Biochemist: The target is the lysozyme inhibitor LprI-like N-terminal domain-containing protein from Rhodobacterales, possibly one domain of it.
Target sequence: MRGGRIFGIGMALLLAARPAVAQDILYSDDATRACLTAAQDSVAQEACIGASANACMSANDLGGTTMGMGGCLDREYQYWDGLLNAYYQTAIARAKKMDAEVRAYTPEAAVAEQTLREMQRAWIPYRDAACDFERAQWGGGTGGGPAAVGCLMRMTGEQALSLGRFGYGQ
Starting binder, a 78-residue minibinder: MSAKQLFDLFRGLITGFLRKIIRKGPTKVTEEQARSLYQSFLDSLKKDGIKADDFDFKTFQKELNKYFKEIKERRERR

The two are predicted to dock like this:
């Protein structure tokens, strides 16, 4: 039975249309922080890398575009770069303390600060080259930019977590 | 979106290119390189359907040079 088409002239709610202004992308570190809080070992911690970038790409209309993906990935890369810098300073402080203690017994083995600095100095160009290679595998294709940024995010996050584990004295 | 916000969407896509310039020795981005990157930026905006009403080359170059300097300073601190 066809129900009557009782389309009374419904209330024509004239909502004042607000102009659709272009806004910054919606990004937060919260997904990564929550993941890290729940993580119980280093494998679980490393699996958290990308959580905020993925949430960002899902939350924004631009999230499927090259620039939107690049922007979301770059934001989480900046988060890890900030952590890496902070954790590196803590690791240097611990290495100096270790060297002072080791120097009392085995002076020639007091090289924790020196080797930490040498390692980080070697790691930076290695990461950059690895991510250049990841981009190059796209042969100029549209996915190369986001792949390179994703590589920077992943490798920087891994290094930050590694230095963080050392800096806290485990 | 402001000029800074639009550049921030783009900057990650060119970070590797800027680092190659730094590794090869030059201390700045040339005018020719900046104009090439600006064209790539405009092409990306068009392809992605993003409006950029007030983002001329001079404004782009200012943001680009600021970011390039920031990358150089980060590497020197480490």
């Amino acid at each position: 039975m066809r129900g009557g088409r009782i389309f009374g002239i419904g209330m024509a709610l004239l909502l004042a249309a607000r102009p659709a202004v272009a806004q910054d992308i919606l990004y937060s570190d919260d997904a990564t922080r929550a993941c890290l809080t729940a993580a119980q070992d280093s494998v679980a911690q490393e699996a958290c890398i990308g959580a905020s970038a993925n949430a960002c790409m899902s939350a924004n209309d631009l999230g499927g575009t090259t620039m939107g993906m690049g922007g979301c990935l770059d934001r989480e890369y900046q988060y890890w770069d900030g952590l890496l810098n902070a954790y590196y300073q803590t690791a240097i402080a611990r290495a100096k303390k270790m060297d002072a203690e080791v120097r009392a017994y085995t002076p020639e083995a007091a090289v924790a600060e020196q080797t930490l600095r040498e390692m980080q100095r070697a790691w930076i160009p290695y990461r950059d080259a690895a991510c250049d290679f990841e981009r190059a595998q796209w042969g100029g294709g549209t996915g190369g930019g986001p792949a390179a940024v994703g590589c920077l995010m992943r490798m920087t996050g891994e290094q930050a977590l590694s230095l963080g584990r050392f800096g806290y004295g485990q | 979106m402001s000029a800074k916000q639009l550049f921030d969407l783009f900057r990650g896509l060119i970070t590797g290119f800027l680092r190659k310039i730094i590794r090869k020795g030059p201390t700045k981005v040339t005018e020719e390189q900046a104009r090439s990157l600006y064209q790539s930026f405009l092409d990306s905006l068009k392809k992605d359907g993003i409006k950029a009403d007030d983002f001329d080359f001079k404004t782009f170059q200012k943001e680009l040079n600021k970011y390039f300097k920031e990358i150089k300073e980060r590497r020197e601190r480490r």

Structural biologist: Every structure and every outcome we discuss is a model's prediction; none has been measured.

Biochemist: The first variant combines Leu18Ala in helix 1, Asp48Leu in helix 2 and Arg78Gln at the C-terminal end. Is that neutral as far as binding goes?

Structural biologist: No, it's predicted to be strongly detrimental, so the start remains the running best. Binder Asp48 hydrogen-bonds through its side chain to the backbone of target Met67; Leu48 can't, and it rests on target Leu62 and Thr65 instead. Gln78 swaps a salt bridge with target Asp81 for a hydrogen bond. Residue 18 has no lasting target contact either way. The lost polar contacts probably hurt, but the three swaps can't be separated.

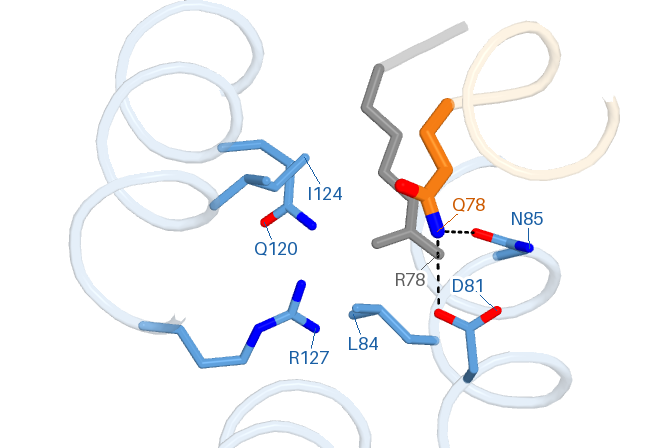
Close-up of Arg78Gln, with the old side chain in gray, the new one in orange and target residues, including Asp81, Asn85, Ile124 and Arg127, in blue. These views use one predicted model apiece and draw its polar contacts as dashes; the text follows the consensus of the predictions, so the two can differ.

Biochemist: Next is a single swap in helix 1, Arg23Ile. Is binding impaired by it?

Structural biologist: Yes, severely, according to the prediction, and the swap is dropped. Arg23 forms a salt bridge with target Asp132. Isoleucine has no charge to offer that acid, which is the likely reason for the loss. The model doesn't place Ile23 reliably, so its new surroundings are unknown.

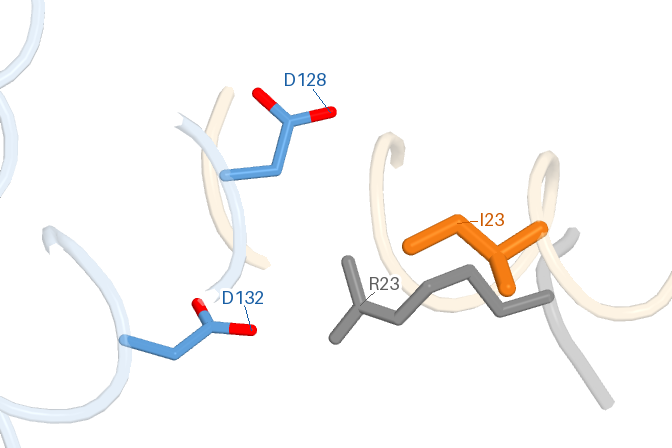
Close-up of Arg23Ile with target residues Asp128 and Asp132.

Biochemist: In helix 3, Arg74Lys keeps the positive charge. Does it leave the binder binding the target better or worse than the running best?

Structural biologist: Better, by prediction, so Lys74 is carried forward. Arg74 has a salt bridge with target Asp81 and a hydrogen bond to target Gln78. Lys74 keeps the first and loses the second. The contacts therefore don't explain the gain; they show only that the charge pairing survives.

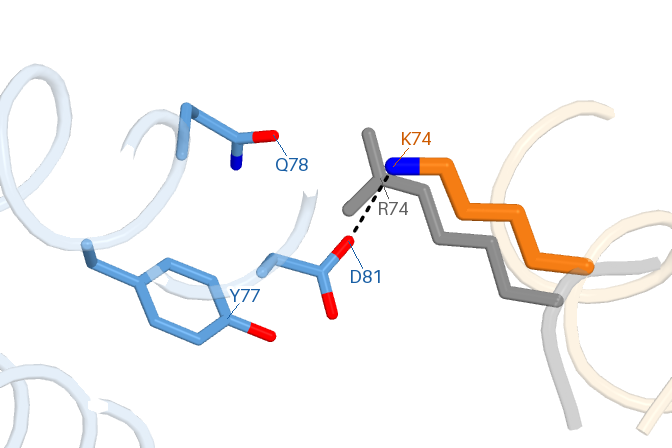
Close-up of Arg74Lys with target residues Tyr77, Gln78 and Asp81.

Biochemist: Now Leu13Phe and Lys20Arg in helix 1, with Arg75Tyr in helix 3. Would this variant bind more tightly or more loosely than the running best?

Structural biologist: More tightly, the model predicts, and all three swaps are kept. Leu13 already touches target Met67, Gly145 and Pro146. Phe13 adds Thr66, Gly70 and Val149, while its backbone still hydrogen-bonds to target Arg135. Lys20 is only marginally in contact with target Asp132, whereas Arg20 forms a salt bridge with it. Residue 75 makes no lasting contact before or after. A larger aromatic surface and a new charge pair could both help, but the credit stays shared.

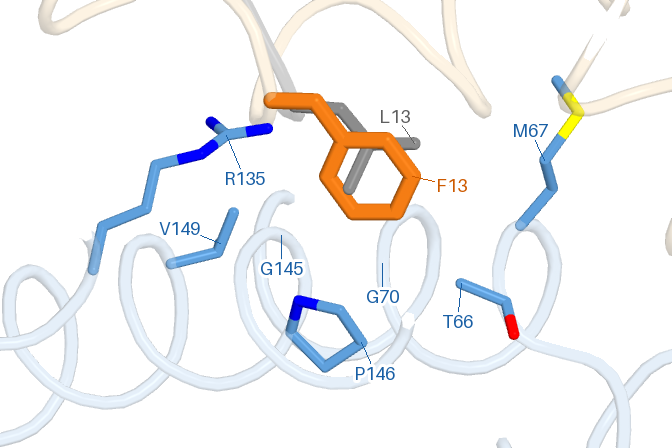
Close-up of Leu13Phe with target residues Thr66, Met67, Gly70, Arg135, Gly145, Pro146 and Val149.

Biochemist: Suppose Phe13Ile and Arg19Lys in helix 1 are joined by Asp48Ser in helix 2. Is that a neutral change?

Structural biologist: No, it's predicted to be detrimental, and the running best stands. Ile13 keeps target Thr66, Gly145 and the backbone hydrogen bond, but loses Met67, Gly70, Pro146 and Val149. Lys19 retains Arg19's hydrogen bond to target Tyr77 and salt bridge with target Asp128. Ser48 loses Asp48's hydrogen bonds to the backbone of target Thr66 and Met67. The shrunken contacts at 13 and 48 are the likelier culprits, though nothing here separates them.

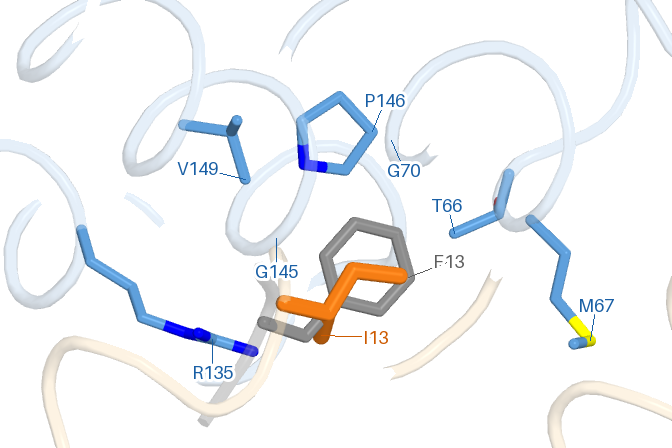
Close-up of Phe13Ile with target residues Thr66, Met67, Gly70, Arg135, Gly145, Pro146 and Val149.

Biochemist: Another triple: Thr15Ser and Gly16Ile, neighbors in helix 1, plus Arg78Gln. Is binding impaired?

Structural biologist: No, the prediction has it preserved, at about the running best's level, so nothing is adopted. Ile16 gains contacts with target Asp132, Ala148 and Leu152, where Gly16 offers almost none. Against that, Ser15 nearly loses Thr15's contact with Leu152, Phe13 loses its backbone hydrogen bond to target Arg135, and Gln78 gives up the salt bridge with target Asp81. The gains and losses may offset each other.

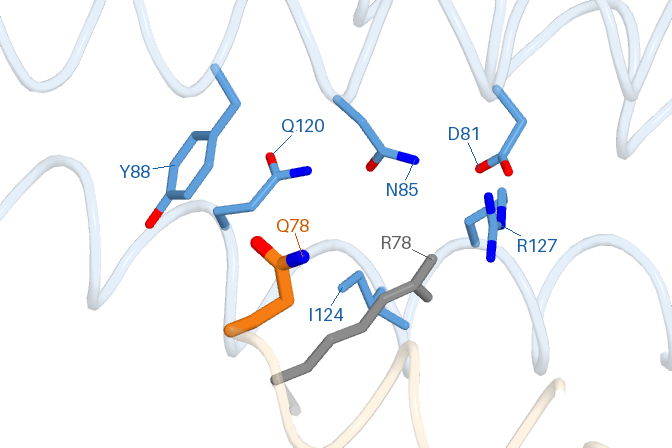
Close-up of Arg78Gln with target residues Asp81, Asn85, Tyr88, Gln120, Ile124 and Arg127.

Biochemist: Ser44Asp puts a negative charge in helix 2. Better or worse than the running best?

Structural biologist: Neither; predicted binding looks about equal, and Ser44 stays. Both side chains rest against target Met67. The added charge finds no partner on the target, which fits the lack of change.

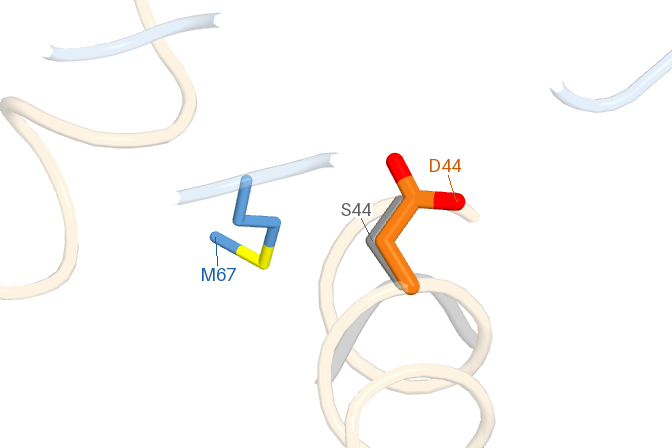
Close-up of Ser44Asp with target residue Met67.

Biochemist: Asp48Glu, also in helix 2, keeps the charge but lengthens the side chain. Does it bind more tightly or more loosely?

Structural biologist: More loosely, in the model's estimate, so Asp48 stays. Glu48 keeps the hydrogen bonds to the backbone of target Thr66 and Met67 and even adds one to Thr65. Elsewhere, binder Met1 loses target Ala22 and binder Phe10 loses target Met67. The extra length may fit less well, but the local contacts alone wouldn't foretell a loss.

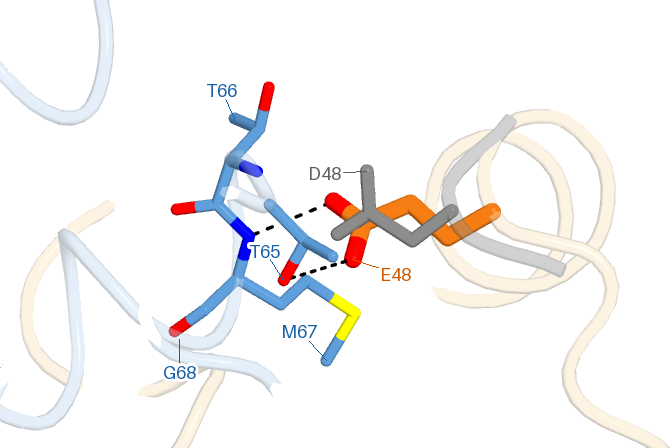
Close-up of Asp48Glu with target residues Thr65, Thr66, Met67 and Gly68.

Biochemist: In helix 1, Arg11Thr replaces a long, charged side chain with a short, neutral one. Is it neutral for binding?

Structural biologist: No, it's predicted to be highly damaging, and it isn't kept. Arg11 forms a salt bridge with target Asp74, which threonine cannot do. Losing that charge pair is the probable cause, although the model gives no dependable position for Thr11.

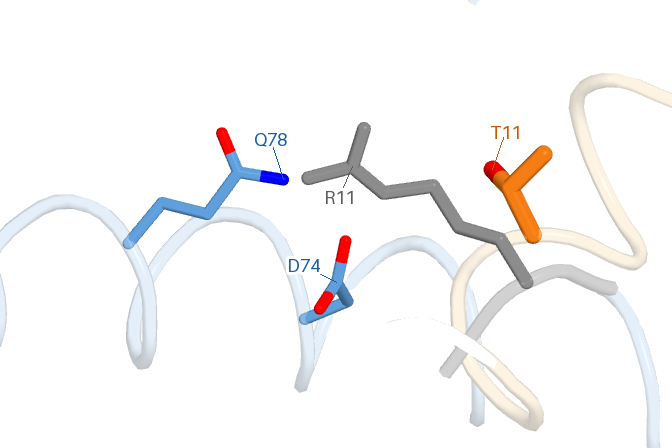
Close-up of Arg11Thr with target residues Asp74 and Gln78.

Biochemist: Then Gln5Glu and Arg19Trp, both in helix 1, with Arg78Val at the C-terminus. Is binding impaired?

Structural biologist: Yes, by a wide margin in the prediction, and the running best is unchanged. Before the swaps, Gln5 touches target Asp24, Arg19 pairs with target Asp128 and hydrogen-bonds to Tyr77, and Arg78 pairs with target Asp81. None of the three new side chains is placed reliably. Glutamate near an aspartate and the loss of two positive charges all look unfavorable, but their shares are unknown.

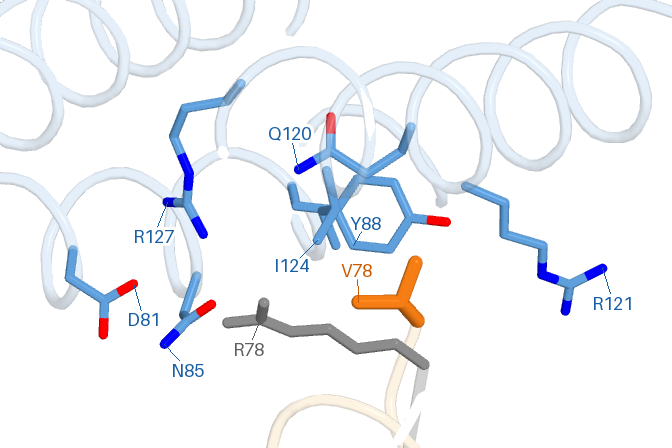
Close-up of Arg78Val with target residues Asp81, Asn85, Tyr88, Gln120, Arg121, Ile124 and Arg127.

Biochemist: Asp48Asn keeps the side chain's size but removes its charge. Better or worse?

Structural biologist: Worse, by prediction, so aspartate remains. Asn48 still hydrogen-bonds to the backbone of target Thr66 and Met67, and it gains hydrogen bonds to the Thr65 and Thr66 side chains. The listed contacts don't account for the drop; the missing negative charge may.

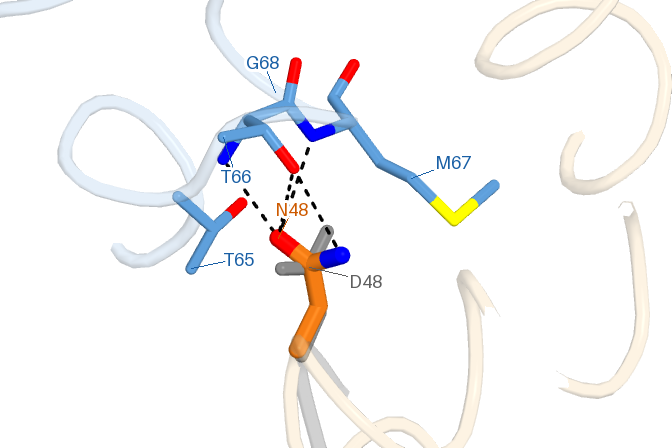
Close-up of Asp48Asn with target residues Thr65, Thr66, Met67 and Gly68.

Biochemist: What about Phe17Lys in helix 1, Ser44Asp in helix 2 and Arg78Gln together? More tightly or more loosely?

Structural biologist: Neither; it's expected to bind about as well, and the running best carries on. Residue 17 has no lasting target contact as Phe or Lys. Asp44 keeps Ser44's contact with target Met67. Gln78 loses the salt bridge with target Asp81 but still touches Ile124, and it no longer sets a positive charge near target Arg127. That relief may offset the lost pairing.

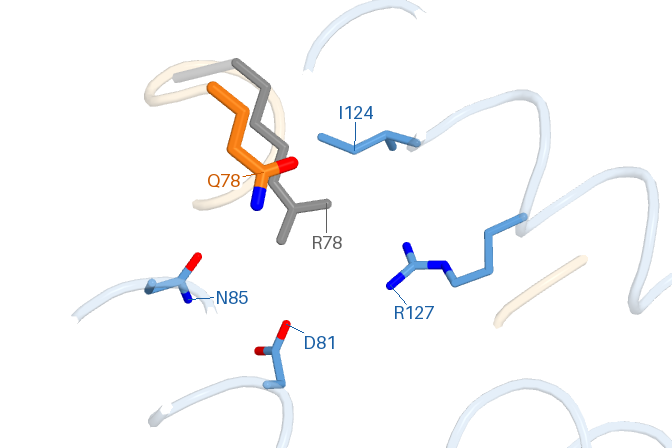
Close-up of Arg78Gln with target residues Asp81, Asn85, Ile124 and Arg127.

Biochemist: Next come Phe41His and Lys47Glu in helix 2, with Ile50Val in the loop after it. Neutral?

Structural biologist: No, the predicted effect is heavily detrimental, and none of the three is kept. His41 hardly reaches target Met67, which Phe41 contacts well. Val50 keeps target Leu62 but loses Met67. Lys47's faint contact with target Thr142 disappears. Less nonpolar surface against Met67 is a reasonable explanation, with the blame undivided.

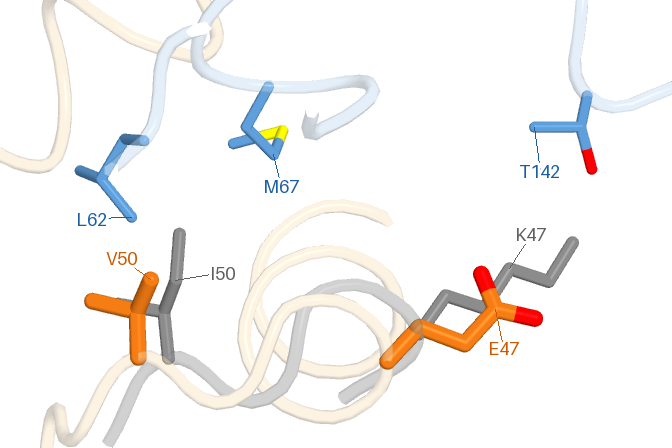
Close-up of Ile50Val and Lys47Glu with target residues Leu62, Met67 and Thr142.

Biochemist: Arg20Asp reverses a charge in helix 1. Is binding impaired?

Structural biologist: Yes, badly, the model predicts, so Arg20 stays. Arg20 forms a salt bridge with target Asp132; Asp20 has no lasting contact. Two negative charges would repel, which probably explains the result.

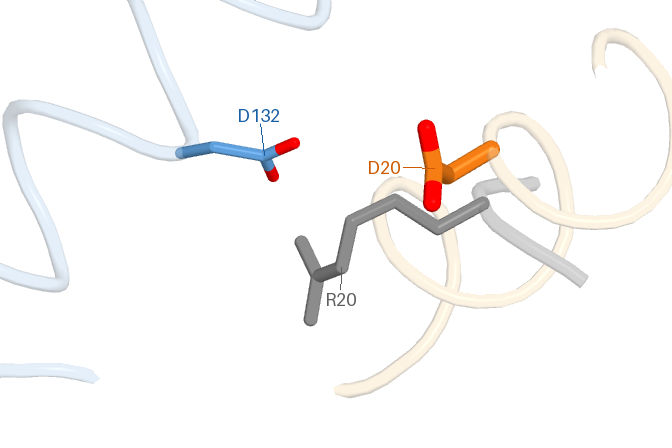
Close-up of Arg20Asp with target residue Asp132.

Biochemist: And Arg20Asn, which is neutral at the same site? Better or worse than the running best?

Structural biologist: Worse in the prediction, though not by as much as with aspartate, and arginine is retained. Asn20 replaces the salt bridge with a hydrogen bond to target Asp132. That suggests a polar partner is tolerated better than a like charge, but is weaker than a positive one.

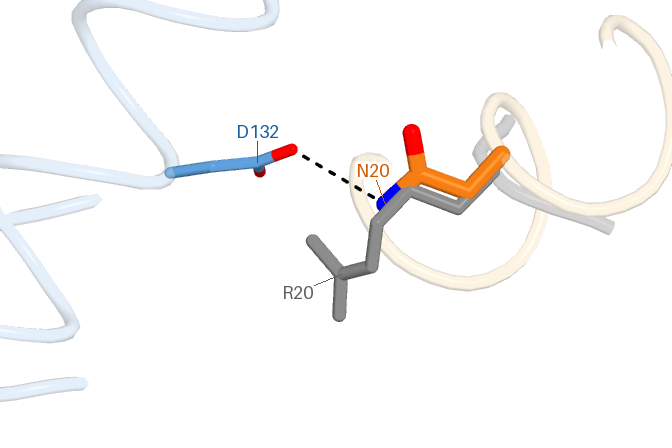
Close-up of Arg20Asn with target residue Asp132.

Biochemist: Thr15Ser and Gly16Ile return, now with Ile21Leu, all in helix 1. Does this variant bind more tightly or more loosely?

Structural biologist: Neither; predicted binding is about the same, so the running best holds. Ile16 again gains target Asp132, Ala148 and Leu152, while Ser15 nearly loses Leu152 and Phe13 loses its backbone hydrogen bond to Arg135. Residue 21 has no lasting target contact either way. Again, added nonpolar contact may be offset by those losses.

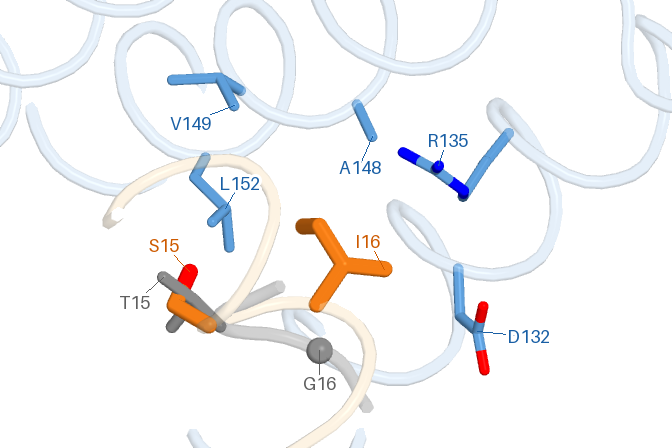
Close-up of Gly16Ile and Thr15Ser with target residues Asp132, Arg135, Ala148, Val149 and Leu152.

Biochemist: Phe10Ile, in helix 1, trades an aromatic ring for a smaller nonpolar side chain. Is it neutral?

Structural biologist: No, it's predicted to be detrimental, and Phe10 stays. Both residues touch target Met67, but isoleucine offers less surface, a plausible reason for the loss. Binder Arg11 also ends up near target Arg75, a like charge.

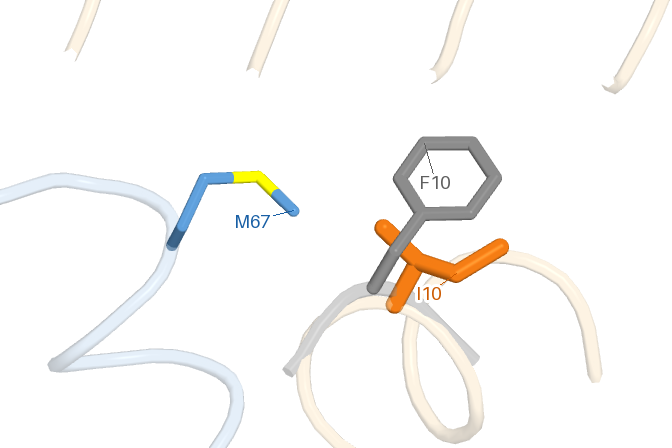
Close-up of Phe10Ile with target residue Met67.

Biochemist: Now Gly16Ile with Thr30Ser, in the loop after helix 1, and Arg78Gln. Thr15 is left alone. Is binding impaired?

Structural biologist: Not at all; it's predicted to be enhanced, and this variant becomes the running best. Ile16 contacts target Asp128, Cys131 and Leu152, where glycine has almost nothing. Gln78 trades the salt bridge with target Asp81 for a hydrogen bond to Asn85. Residue 30 has no lasting contact before or after. The new nonpolar contact at 16 is a likely contributor, but no variant isolates it.

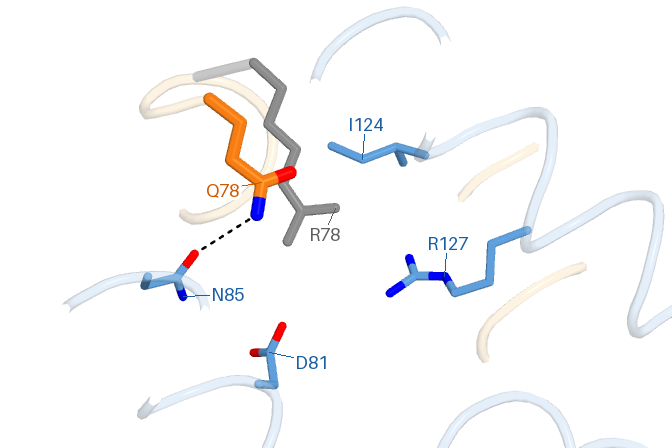
Close-up of Arg78Gln with target residues Asp81, Asn85, Ile124 and Arg127.

Biochemist: Which design is best overall, and how does it compare with the start?

Structural biologist: This last one, predicted to bind far better than the start. It carries Leu13Phe, Gly16Ile, Lys20Arg, Thr30Ser, Arg74Lys, Arg75Tyr and Arg78Gln.
Best design: MSAKQLFDLFRGFITIFLRRIIRKGPTKVSEEQARSLYQSFLDSLKKDGIKADDFDFKTFQKELNKYFKEIKEKYERQ

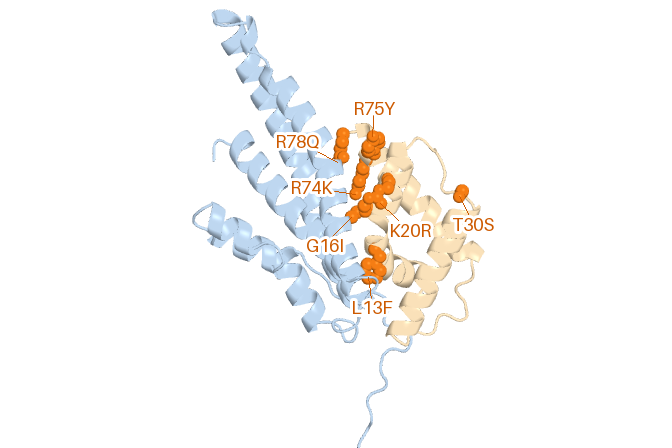
The whole final complex, with the target in pale blue, the binder in pale orange and the side chains that differ from the start as orange spheres.

Biochemist: So what does this target want from a binder?

Structural biologist: The predictions favor a positively charged face on helix 1, set against the target's acids. Arg11 pairs with target Asp74, Arg19 and Arg23 with Asp128, and Arg20 with Asp132. Single swaps support keeping arginine at 11, 20 and 23; at 19 the evidence comes only from combinations. At 74, lysine is favored over arginine, for reasons the contacts don't show.

They also favor nonpolar bulk around target Met67. Phe10 is supported by a single swap, while Phe13, Phe41 and Ile50 are supported only in combinations. Isoleucine at 16 adds contact near target Leu152, but its benefit appears in only one of three combinations.

Position 48 wants aspartate specifically: the longer Glu and the uncharged Asn are each predicted to be worse, and Leu and Ser appear only in losing combinations. Position 44 accepts Ser or Asp. Glutamine at 78 is tolerable in some settings, with no proven benefit of its own.

What to avoid, then, is removing helix 1's positive charges, above all putting an acid opposite target Asp132, and trimming the side chains that cover Met67.